The target is an Lrp/AsnC family transcriptional regulator from an unclassified Chryseobacterium, possibly just one domain of it: MTVFAQIQLKEHQQKALLSFMNEASKISEVMECYHMTGAFDILLKVCVKDMEEYTAVISNKLSNLPFVGTIQSVFVLTEAKRELGYDIQ

The starting antibody Fv has heavy (H:) and light (L:) chains, each numbered sequentially, while unprefixed residues are the target's: VH: QVQLVQSGAEVKKPGSSVKVSCKASGGDFSYYQYGWVRQAPGQGLEWVGSVIPAYGLINYARKFQGRVTITADKSSNIAYMELTSLRFEDTAVYYCARVSLFVEIDDNPVELHLKVVWGQGTTVTVSS VL: QSALTQPPSASGSPGQSVTISCTGTYNDIGNSDAVSWYQQHAGKVPKLMIFEVSKRPSGVPDRFSGSKSGNTASLTVSGLQAEDEADYYCSSYVFTHNRLVFGGGTKLTVL

The predicted pose of the binder on its target:
């Protein structure tokens, strides 16, 4: 199960952003971490087996990241063909 | 807060098409799920499909596959639902809905929340 | 047709309690804390009465309560009043398919 976690930080300064991304990259379930220039600050691609594991990742790992504010989650169980990242327009 | 404003009521003939719009204002657009739900007179609510514009993720309920096209215009913050080959049974109120799943980290306990913002509905009448 | 199963009707006398069930699969109900209940009076738009299984929006009286056990969610209306006569729909967000699913509705009659 793939989850796109869309994160707003409580602080928007470069130091807060770098601190968050450094700590997020240490989390084994986090496959990809991107700084965004729009509606939210960070996009995480999180891979877990089910909803129970995702809830545990939120509670035990993501909640401990520095300056984390809100997390919006988009769940992808089955991927069809899609264009992401390098085709952002 | 975000508001969803839908296009006005439409009267259509059988065999024609309808395209309903849903404009999001007061918030971000591309990274949310925009669903379409309809209610025929005297009937329950039924999922039509959705789009998540930023990821290009589109879902159609099986009942509507082949007749429905759901799109989004990121530059205008408008989601669209087009239904073709209209039948009398397609007479319904069509709602758009922005669906979000979020966590407030400062919650105790930390919980996953569902928020749904509904549009006002668009009445589509299929009549000879 | 409906992914969630509700009884087509329910009834009670003023002051009594009525419970409306909503049954789905594990993925539809059992694994979901995103269960909602909507009230719809004839000719009106649906109104959210319960969200996240058991929570009430501001302005909804506490005689409306929700619960879940296994794959069945329940709405209980206590202290029935004539104004409670309406159609009631359950809904859940299905995380495995990124969509809302709905029950077929229950017509509640106050006798």
């Amino acid at each position: 199960m793939t989850v796109f976690a869309q994160i707003q930080l409580k602080e928007h300064q470069q130091k807060a952003l770098l601190s968050f991304m450094n700590e997020a990259s240490k989390i084994s379930e986090v496959m990809e971490c991107y700084h965004m220039t729009g509606a939210f600050d960070i996009l995480l691609k999180v891979c877990v087996k089910d909803m129970e594991e995702y809830t545990a990742v939120i509670s035990n790992k993501l909640s401990n990241l520095p300056f984390v504010g809100t997390i919006q989650s988009v769940f992808v169980l089955t991927e069809a063909k899609r264009e992401l990242g390098y085709d952002i327009q | 807060q975000v508001q969803l404003v839908q296009s006005g009521a439409e009267v259509k003939k059988p065999g024609s098409s309808v395209k309903v719009s849903c404009k999001a204002s007061g918030g971000d657009f591309s990274y949310y799920q925009y669903g379409w739900v309809r209610q025929a007179p005297g009937q329950g609510l039924e999922w039509v499909g959705s789009v998540i514009p930023a990821y290009g993720l589109i879902n159609y309920a099986r009942k509507f596959q082949g007749r429905v096209t759901i799109t989004a215009d990121k530059s205008s913050n408008i989601a669209y639902m087009e239904l073709t080959s209209l039948r009398f049974e397609d007479t319904a109120v069509y709602y758009c809905a922005r669906v979000s799943l979020f966590v407030e980290i400062d919650d105790n306990p930390v919980e996953l929340h569902l928020k749904v913002v509904w549009g006002q509905g668009t009445t589509v009448t299929v009549s000879s | 047709q409906s992914a969630l199963t509700q009884p087509p009707s329910a009834s009670g006398s003023p002051g009594q309690s009525v419970t409306i069930s909503c049954t789905g699969t594990y993925n539809d109900i059992g694994n979901s804390d995103a269960v909602s209940w909507y009230q719809q009076h004839a000719g009106k738009v649906p109104k959210l009465m319960i969200f996240e299984v058991s929570k009430r929006p501001s302005g909804v009286p506490d005689r409306f309560s929700g619960s879940k056990s296994g794959n069945t969610a329940s709405l209980t209306v206590s202290g029935l009043q004539a104004e409670d006569e309406a159609d009631y729909y359950c809904s859940s967000y299905v995380f495995t398919h990124n969509r809302l699913v709905f029950g077929g509705g229950t017509k509640l009659t106050v006798l």

All structures and outcomes here come from computation, and none was measured in an experiment.

What happens with H:S100V and H:E104Y in CDR-H3? The starting design has no reliable pose, so neither old residue has known contacts. Computed binding goes down. The candidate cannot be placed reliably either, leaving the loss unexplained.

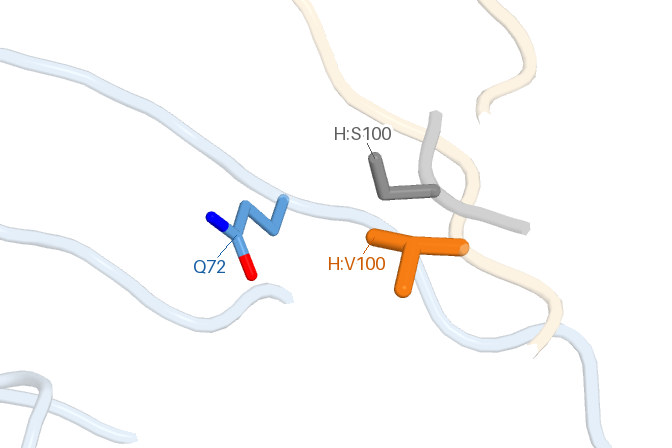
H:S100V beside Gln72, with the old side chain in gray, the new one in orange and the target in blue. Only one of the repeated predictions is pictured each time, with dashes for its possible hydrogen bonds; the text goes by what most predictions agree on, which may be fewer bonds.

How do H:S100N, H:E104L and H:L112N fare, at three CDR-H3 positions without known partners? This candidate is inferior to the start by the score, and its placement is too uncertain to say why.

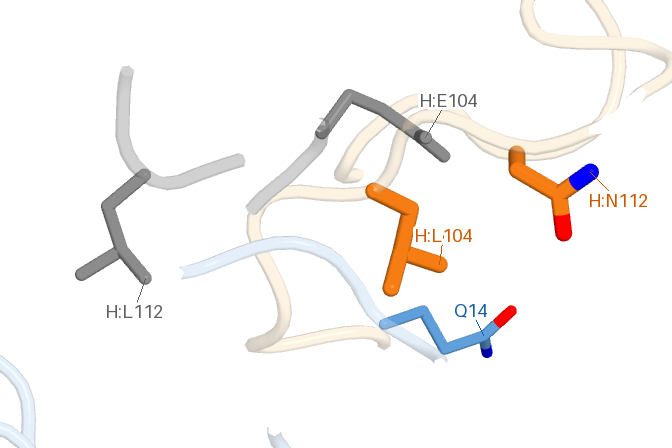
H:L112N and H:E104L with Gln14, the old binder overlaid on the new pose.

What does H:Y31L do in CDR-H1, where the tyrosine's contacts are unknown? It is predicted to bind more weakly. An aromatic ring and a hydroxyl are gone, but no dependable pose shows what they offered.

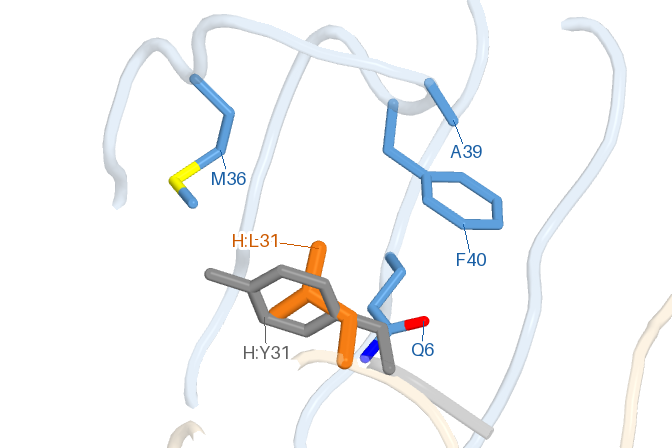
H:Y31L with Gln6, Met36, Ala39 and Phe40.

How about H:Y31R with H:I105Y, again replacing residues with no assigned contacts? The result is a predicted loss, with the pose still unresolved. Both candidates lacking H:Tyr31 have fallen back, which hints that it is useful.

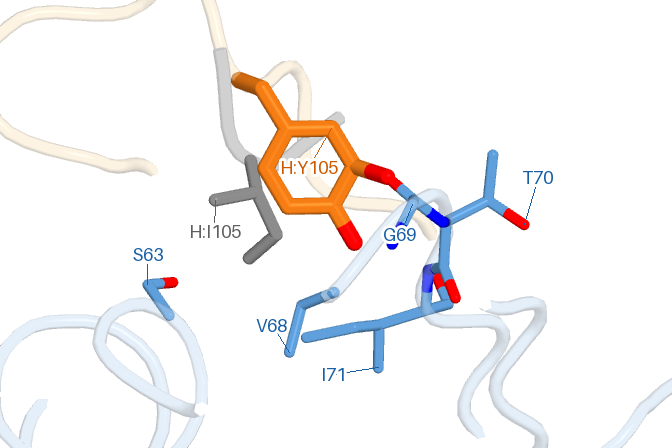
H:I105Y with Ser63 and the stretch from Val68 to Ile71.

What follows from H:Y55F in CDR-H2 and H:L101I in CDR-H3, whose partners are equally unknown? Computed binding drops. One swap removes a hydroxyl and the other moves a branch toward the backbone, but without a trustworthy pose neither can be blamed.

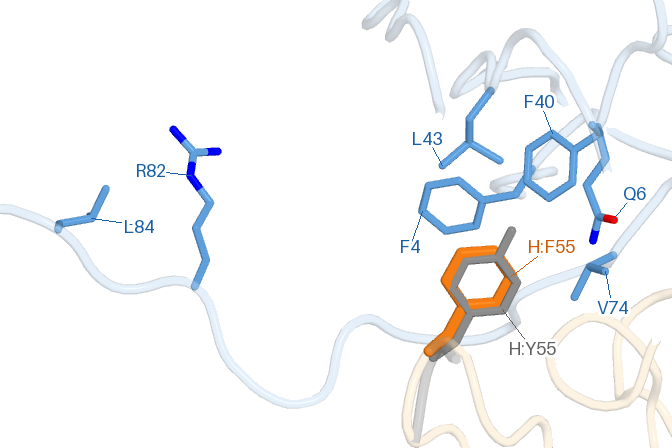
H:Y55F among Phe4, Gln6, Phe40, Leu43 and Val74.

What is the effect of H:D106S, which removes a CDR-H3 charge with no established partner? Predicted binding is about unchanged, and the pose remains uncertain. The starting design stays the running best.

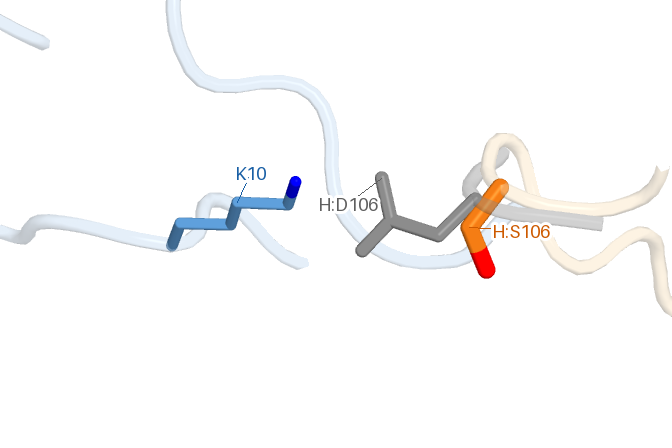
H:D106S beside Lys10.

What about H:V103L with L:F95Y in CDR-L3, where neither old residue has known contacts? Computed binding goes up, and this candidate becomes the running best, with a credible pose. H:Leu103 rests against Tyr54 and Ile58 and forms a backbone hydrogen bond with Ile71, while L:Tyr95 lies against Met51 and Phe75. Covering these nonpolar side chains plausibly helps, though the swaps' shares cannot be separated.

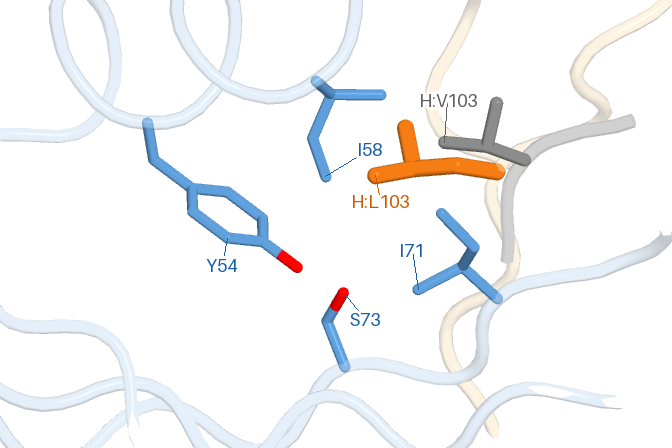
H:V103L with Tyr54, Ile58, Ile71 and Ser73.

How does H:V110T play out, given that the valine only grazes Ile58 and Ser59? It is inferior to the running best by the score, and the pose becomes uncertain again. Such light contact hardly explains this; the valine may help shape CDR-H3.

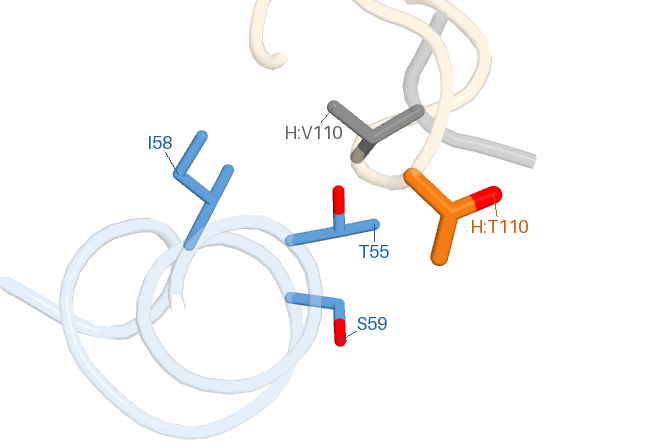
H:V110T near Thr55, Ile58 and Ser59.

What comes of H:I52L and H:Y55R? H:Ile52 touches Val74, and H:Tyr55 sits against Phe4, Leu43 and Val74 while hydrogen bonding to Gln6. The predicted loss is large, and no reliable pose survives. Arginine probably suits this greasy patch of strands poorly, although reshaping position 52 could contribute.

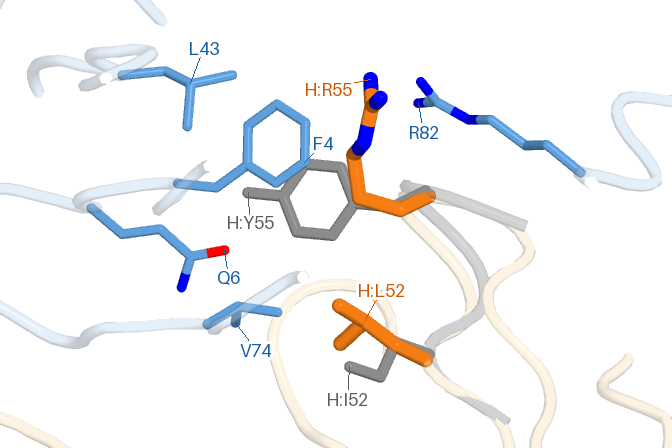
H:Y55R and H:I52L overlaid on the earlier pose, with Phe4, Gln6, Leu43, Val74 and Arg82.

What happens with H:Y31S and H:Y55I? H:Tyr31 contacts Gln6, Met36 and Phe40 and makes backbone hydrogen bonds to Gln6 and Gln72, while H:Tyr55 covers Phe4, Leu43 and Val74 and bonds to Gln6. Computed binding falls sharply, and the candidate cannot be placed with confidence. The smaller side chains likely fail to fill the space of the two rings.

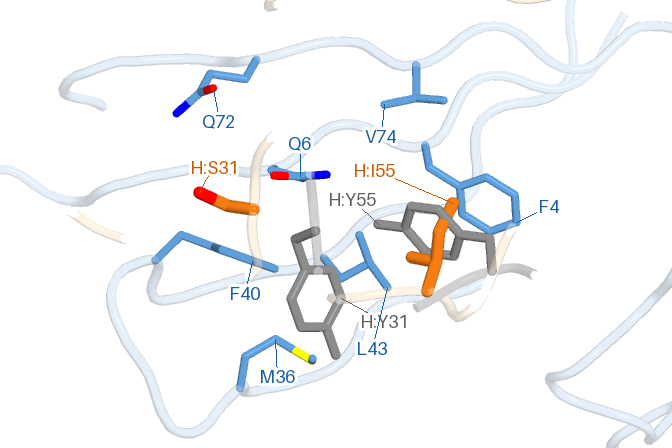
H:Y55I and H:Y31S with Phe4, Gln6, Met36, Phe40, Leu43, Gln72 and Val74.

How do H:L57M, H:L103V and H:L112F fare together? The three leucines touch, respectively, Val76, the pair Tyr54 and Ile58, and Met51. This candidate is predicted to bind far more tightly and becomes the running best.

H:Met57 reaches both Val74 and Val76. The restored H:Val103 gives up Tyr54 but keeps Ile58 and the backbone bond to Ile71, while H:Phe112 spreads over Met51, Tyr54 and Ile58. H:Ile105 gains a backbone bond to Gly69, though L:Thr96 leaves Leu77. Broader coverage of the helix and longer pairing along the strand may explain the gain, and leucine at 103 is evidently dispensable.

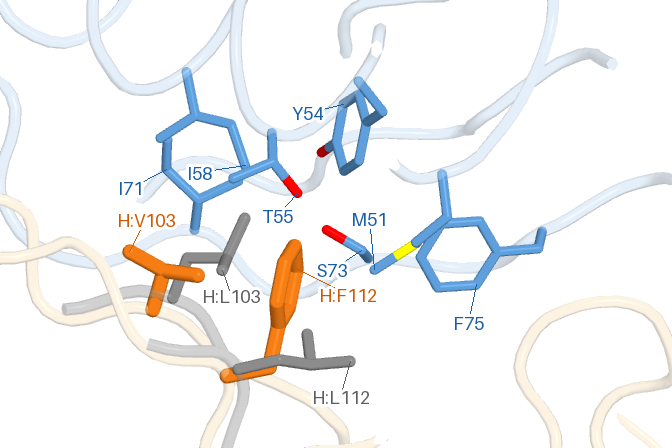
H:L103V and H:L112F with Met51, Tyr54, Thr55, Ile58, Ile71 and Phe75.

What do H:L101H and L:N98S bring? Both old residues lean on Phe75; H:Leu101 also pairs with Ser73 backbone to backbone, and L:Asn98 hydrogen bonds to the Phe75 backbone. The candidate is superior by the score, so both swaps are carried forward. Those contacts persist, and H:His101 adds packing against Met51 and Ser73. H:Tyr32 gains a hydrogen bond to Gln72, while a few peripheral contacts come and go. The flat ring may fill this partly polar spot more fully, but serine could share the credit.

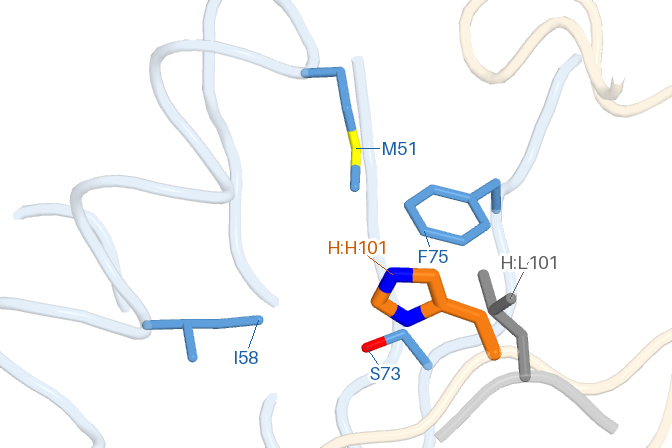
H:L101H with Met51, Ile58, Ser73 and Phe75.

What about H:N59V and L:S98L, where H:Asn59 touches Leu77 and L:Ser98 touches Phe75 and bonds to its backbone? Computed binding goes down steeply. In a shifted pose, H:Val59 still meets Leu77, but L:Leu98 sits against Leu77 and Thr78. Unlike asparagine and serine, leucine has no side-chain hydrogen bond to offer the Phe75 backbone, a likely part of the loss.

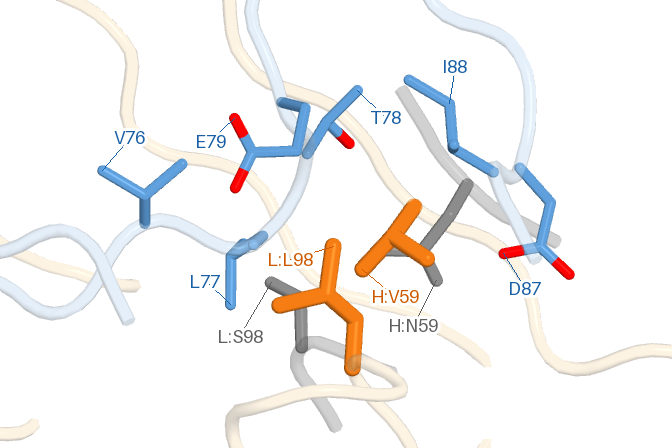
L:S98L and H:N59V with Val76, Leu77, Thr78 and Glu79, the old binder overlaid on the new pose.

What results from L:N31E and L:Y95V? L:Asn31 in CDR-L1 just brushes Met51 and Glu52, and L:Tyr95 lies on Met51 and Phe75. This pair is predicted to bind more weakly. Neither new residue holds a steady contact, the pose moves, L:Ser98 loses Phe75, and L:Asp33 ends up near the like-charged Glu52. Valine is probably too short to replace the ring, and glutamate may sit badly in these acidic surroundings.

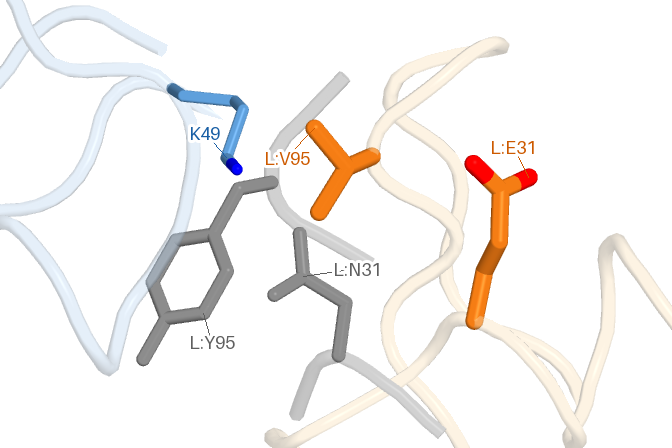
L:Y95V and L:N31E with Lys49, the old binder overlaid on the new pose.

How does L:N31D do alone, replacing that same lightly touching asparagine? It brings a predicted gain and becomes the running best. L:Asp31 nestles against Asp50 and Met51 and hydrogen bonds to the backbone of Met51 and Glu52. L:Tyr26 and L:Thr96 also pick up Asp50, while H:Phe102 lets go of Gln72. A short carboxylate is well suited to capping exposed backbone NH groups at the start of a helix, which appears to outweigh repulsion from Asp50.

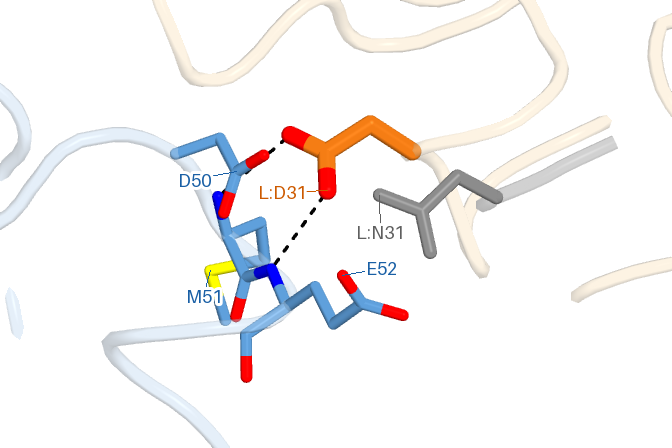
L:N31D with Asp50, Met51 and Glu52.

What follows from H:H101Q, H:F112Q and L:R99Y? H:His101 contacts Met51, Ser73 and Phe75, H:Phe112 now rests on Thr55 and Ile58, and L:Arg99 has no lasting partner. The candidate is far inferior by the score. H:Gln101 keeps Phe75 and the backbone bond to Ser73 but loses Met51, H:Gln112 scarcely reaches Ile58, and L:Tyr99 finds no steady contact. The pose shifts, breaking the hydrogen bonds from H:Tyr32 to Gln72 and L:Tyr26 to Asp50. Flexible polar side chains probably cover the helix's nonpolar face poorly.

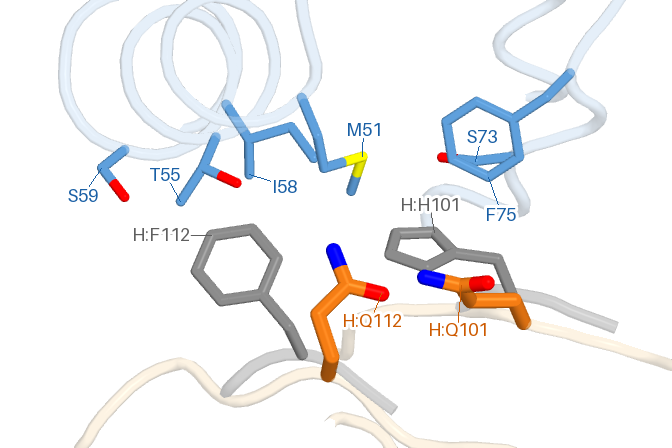
H:H101Q and H:F112Q with Met51, Thr55, Ile58, Ser59, Ser73 and Phe75.

How do H:I52Y and L:Y26F turn out? H:Ile52 touches Val74, and L:Tyr26 lies against Asp50 and hydrogen bonds to it and Glu52. Computed binding goes down. Lacking the hydroxyl, L:Phe26 loses both bonds and only skims Asp50. H:Tyr52 still meets Val74, but its bulk may disturb its neighbours: H:Tyr31 loses its bond to Gln6, H:Tyr32 its bond to Gln72, and H:Met57 its contact with Phe4. Either swap could be responsible.

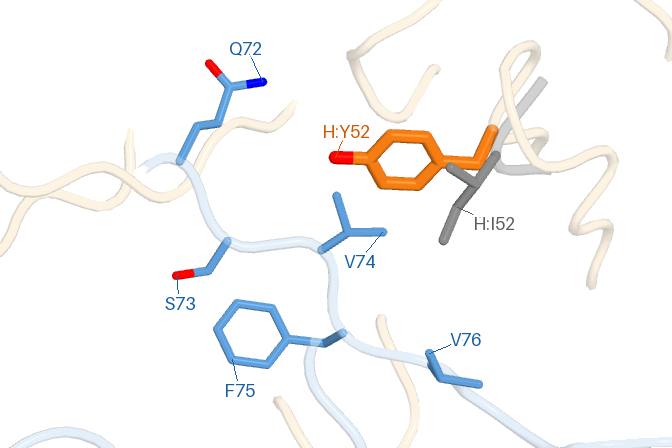
H:I52Y beside the strand from Gln72 to Val76.

What happens with L:Y95R and L:R99K, where the tyrosine covers Met51 and Phe75 and the arginine has no steady partner? The predicted loss is large. L:Arg95 forms a salt bridge with Asp50 but abandons Met51 and Phe75, and L:Lys99 holds no lasting contact. The pose shifts, and L:Tyr26 loses its bond to Asp50. The new charge pair seemingly cannot make up for the ring's packing.

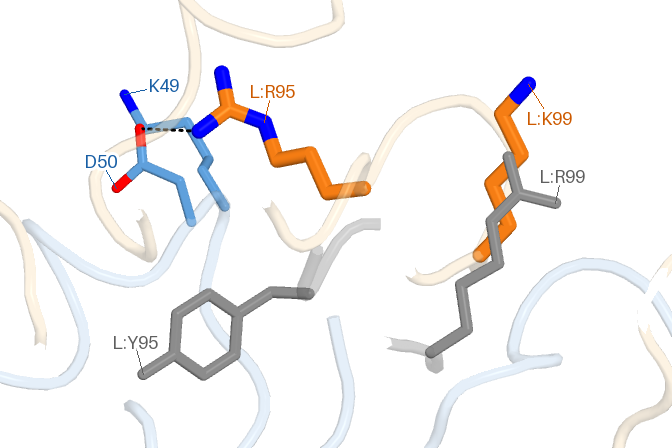
L:Y95R and L:R99K with Lys49 and Asp50, the old binder overlaid on the new pose.

The best design overall carries H:L57M, H:L101H, H:L112F, L:N31D, L:F95Y and L:N98S. It has a confidently modelled interface and is predicted to bind far more tightly than the start: VH: QVQLVQSGAEVKKPGSSVKVSCKASGGDFSYYQYGWVRQAPGQGLEWVGSVIPAYGMINYARKFQGRVTITADKSSNIAYMELTSLRFEDTAVYYCARVSHFVEIDDNPVEFHLKVVWGQGTTVTVSS VL: QSALTQPPSASGSPGQSVTISCTGTYNDIGDSDAVSWYQQHAGKVPKLMIFEVSKRPSGVPDRFSGSKSGNTASLTVSGLQAEDEADYYCSSYVYTHSRLVFGGGTKLTVL

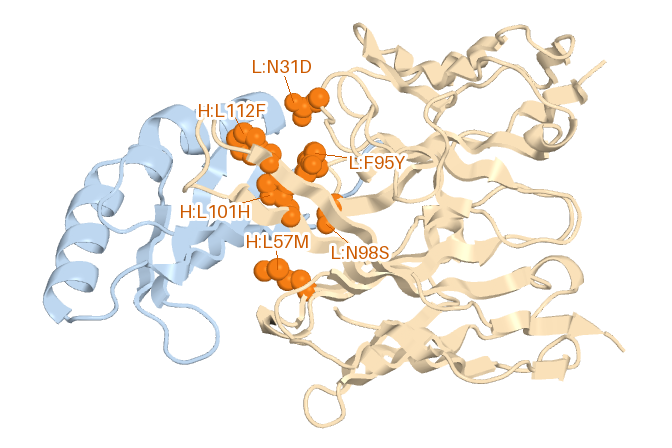
The final complex, with the target pale blue, the binder pale orange and side chains that differ from the start as orange spheres.

On this target, the predictions favor a CDR-H3 that runs along the exposed strand, with H:His101, H:Val103 and H:Ile105 pairing with the backbone of Ser73, Ile71 and Gly69. They favor rings over the adjoining, largely nonpolar surface: H:His101 and L:Tyr95 on Met51 and Phe75, and H:Phe112 on Thr55 and Ile58. Around Phe4, Gln6, Phe40 and Leu43 they favor tyrosines at H:31 and H:55, supported by H:Ile52 on Val74 and H:Met57 on Phe4 and Val76.

The preferred polar groups have specific partners: L:Asp31 at the backbone of Met51 and Glu52, L:Tyr26 at Asp50 and Glu52, L:Ser98 at the Phe75 backbone, and H:Tyr32 at Gln72. H:Asp106 forms a salt bridge with Lys10, though its value is unproven.

Most swaps were tested in combination, so the cautions are tentative. The predictions argue against replacing interface rings with small, charged or flexible polar side chains, enlarging H:52, removing the hydrogen bonding groups at L:26 and L:98, or giving up nonpolar packing for a salt bridge.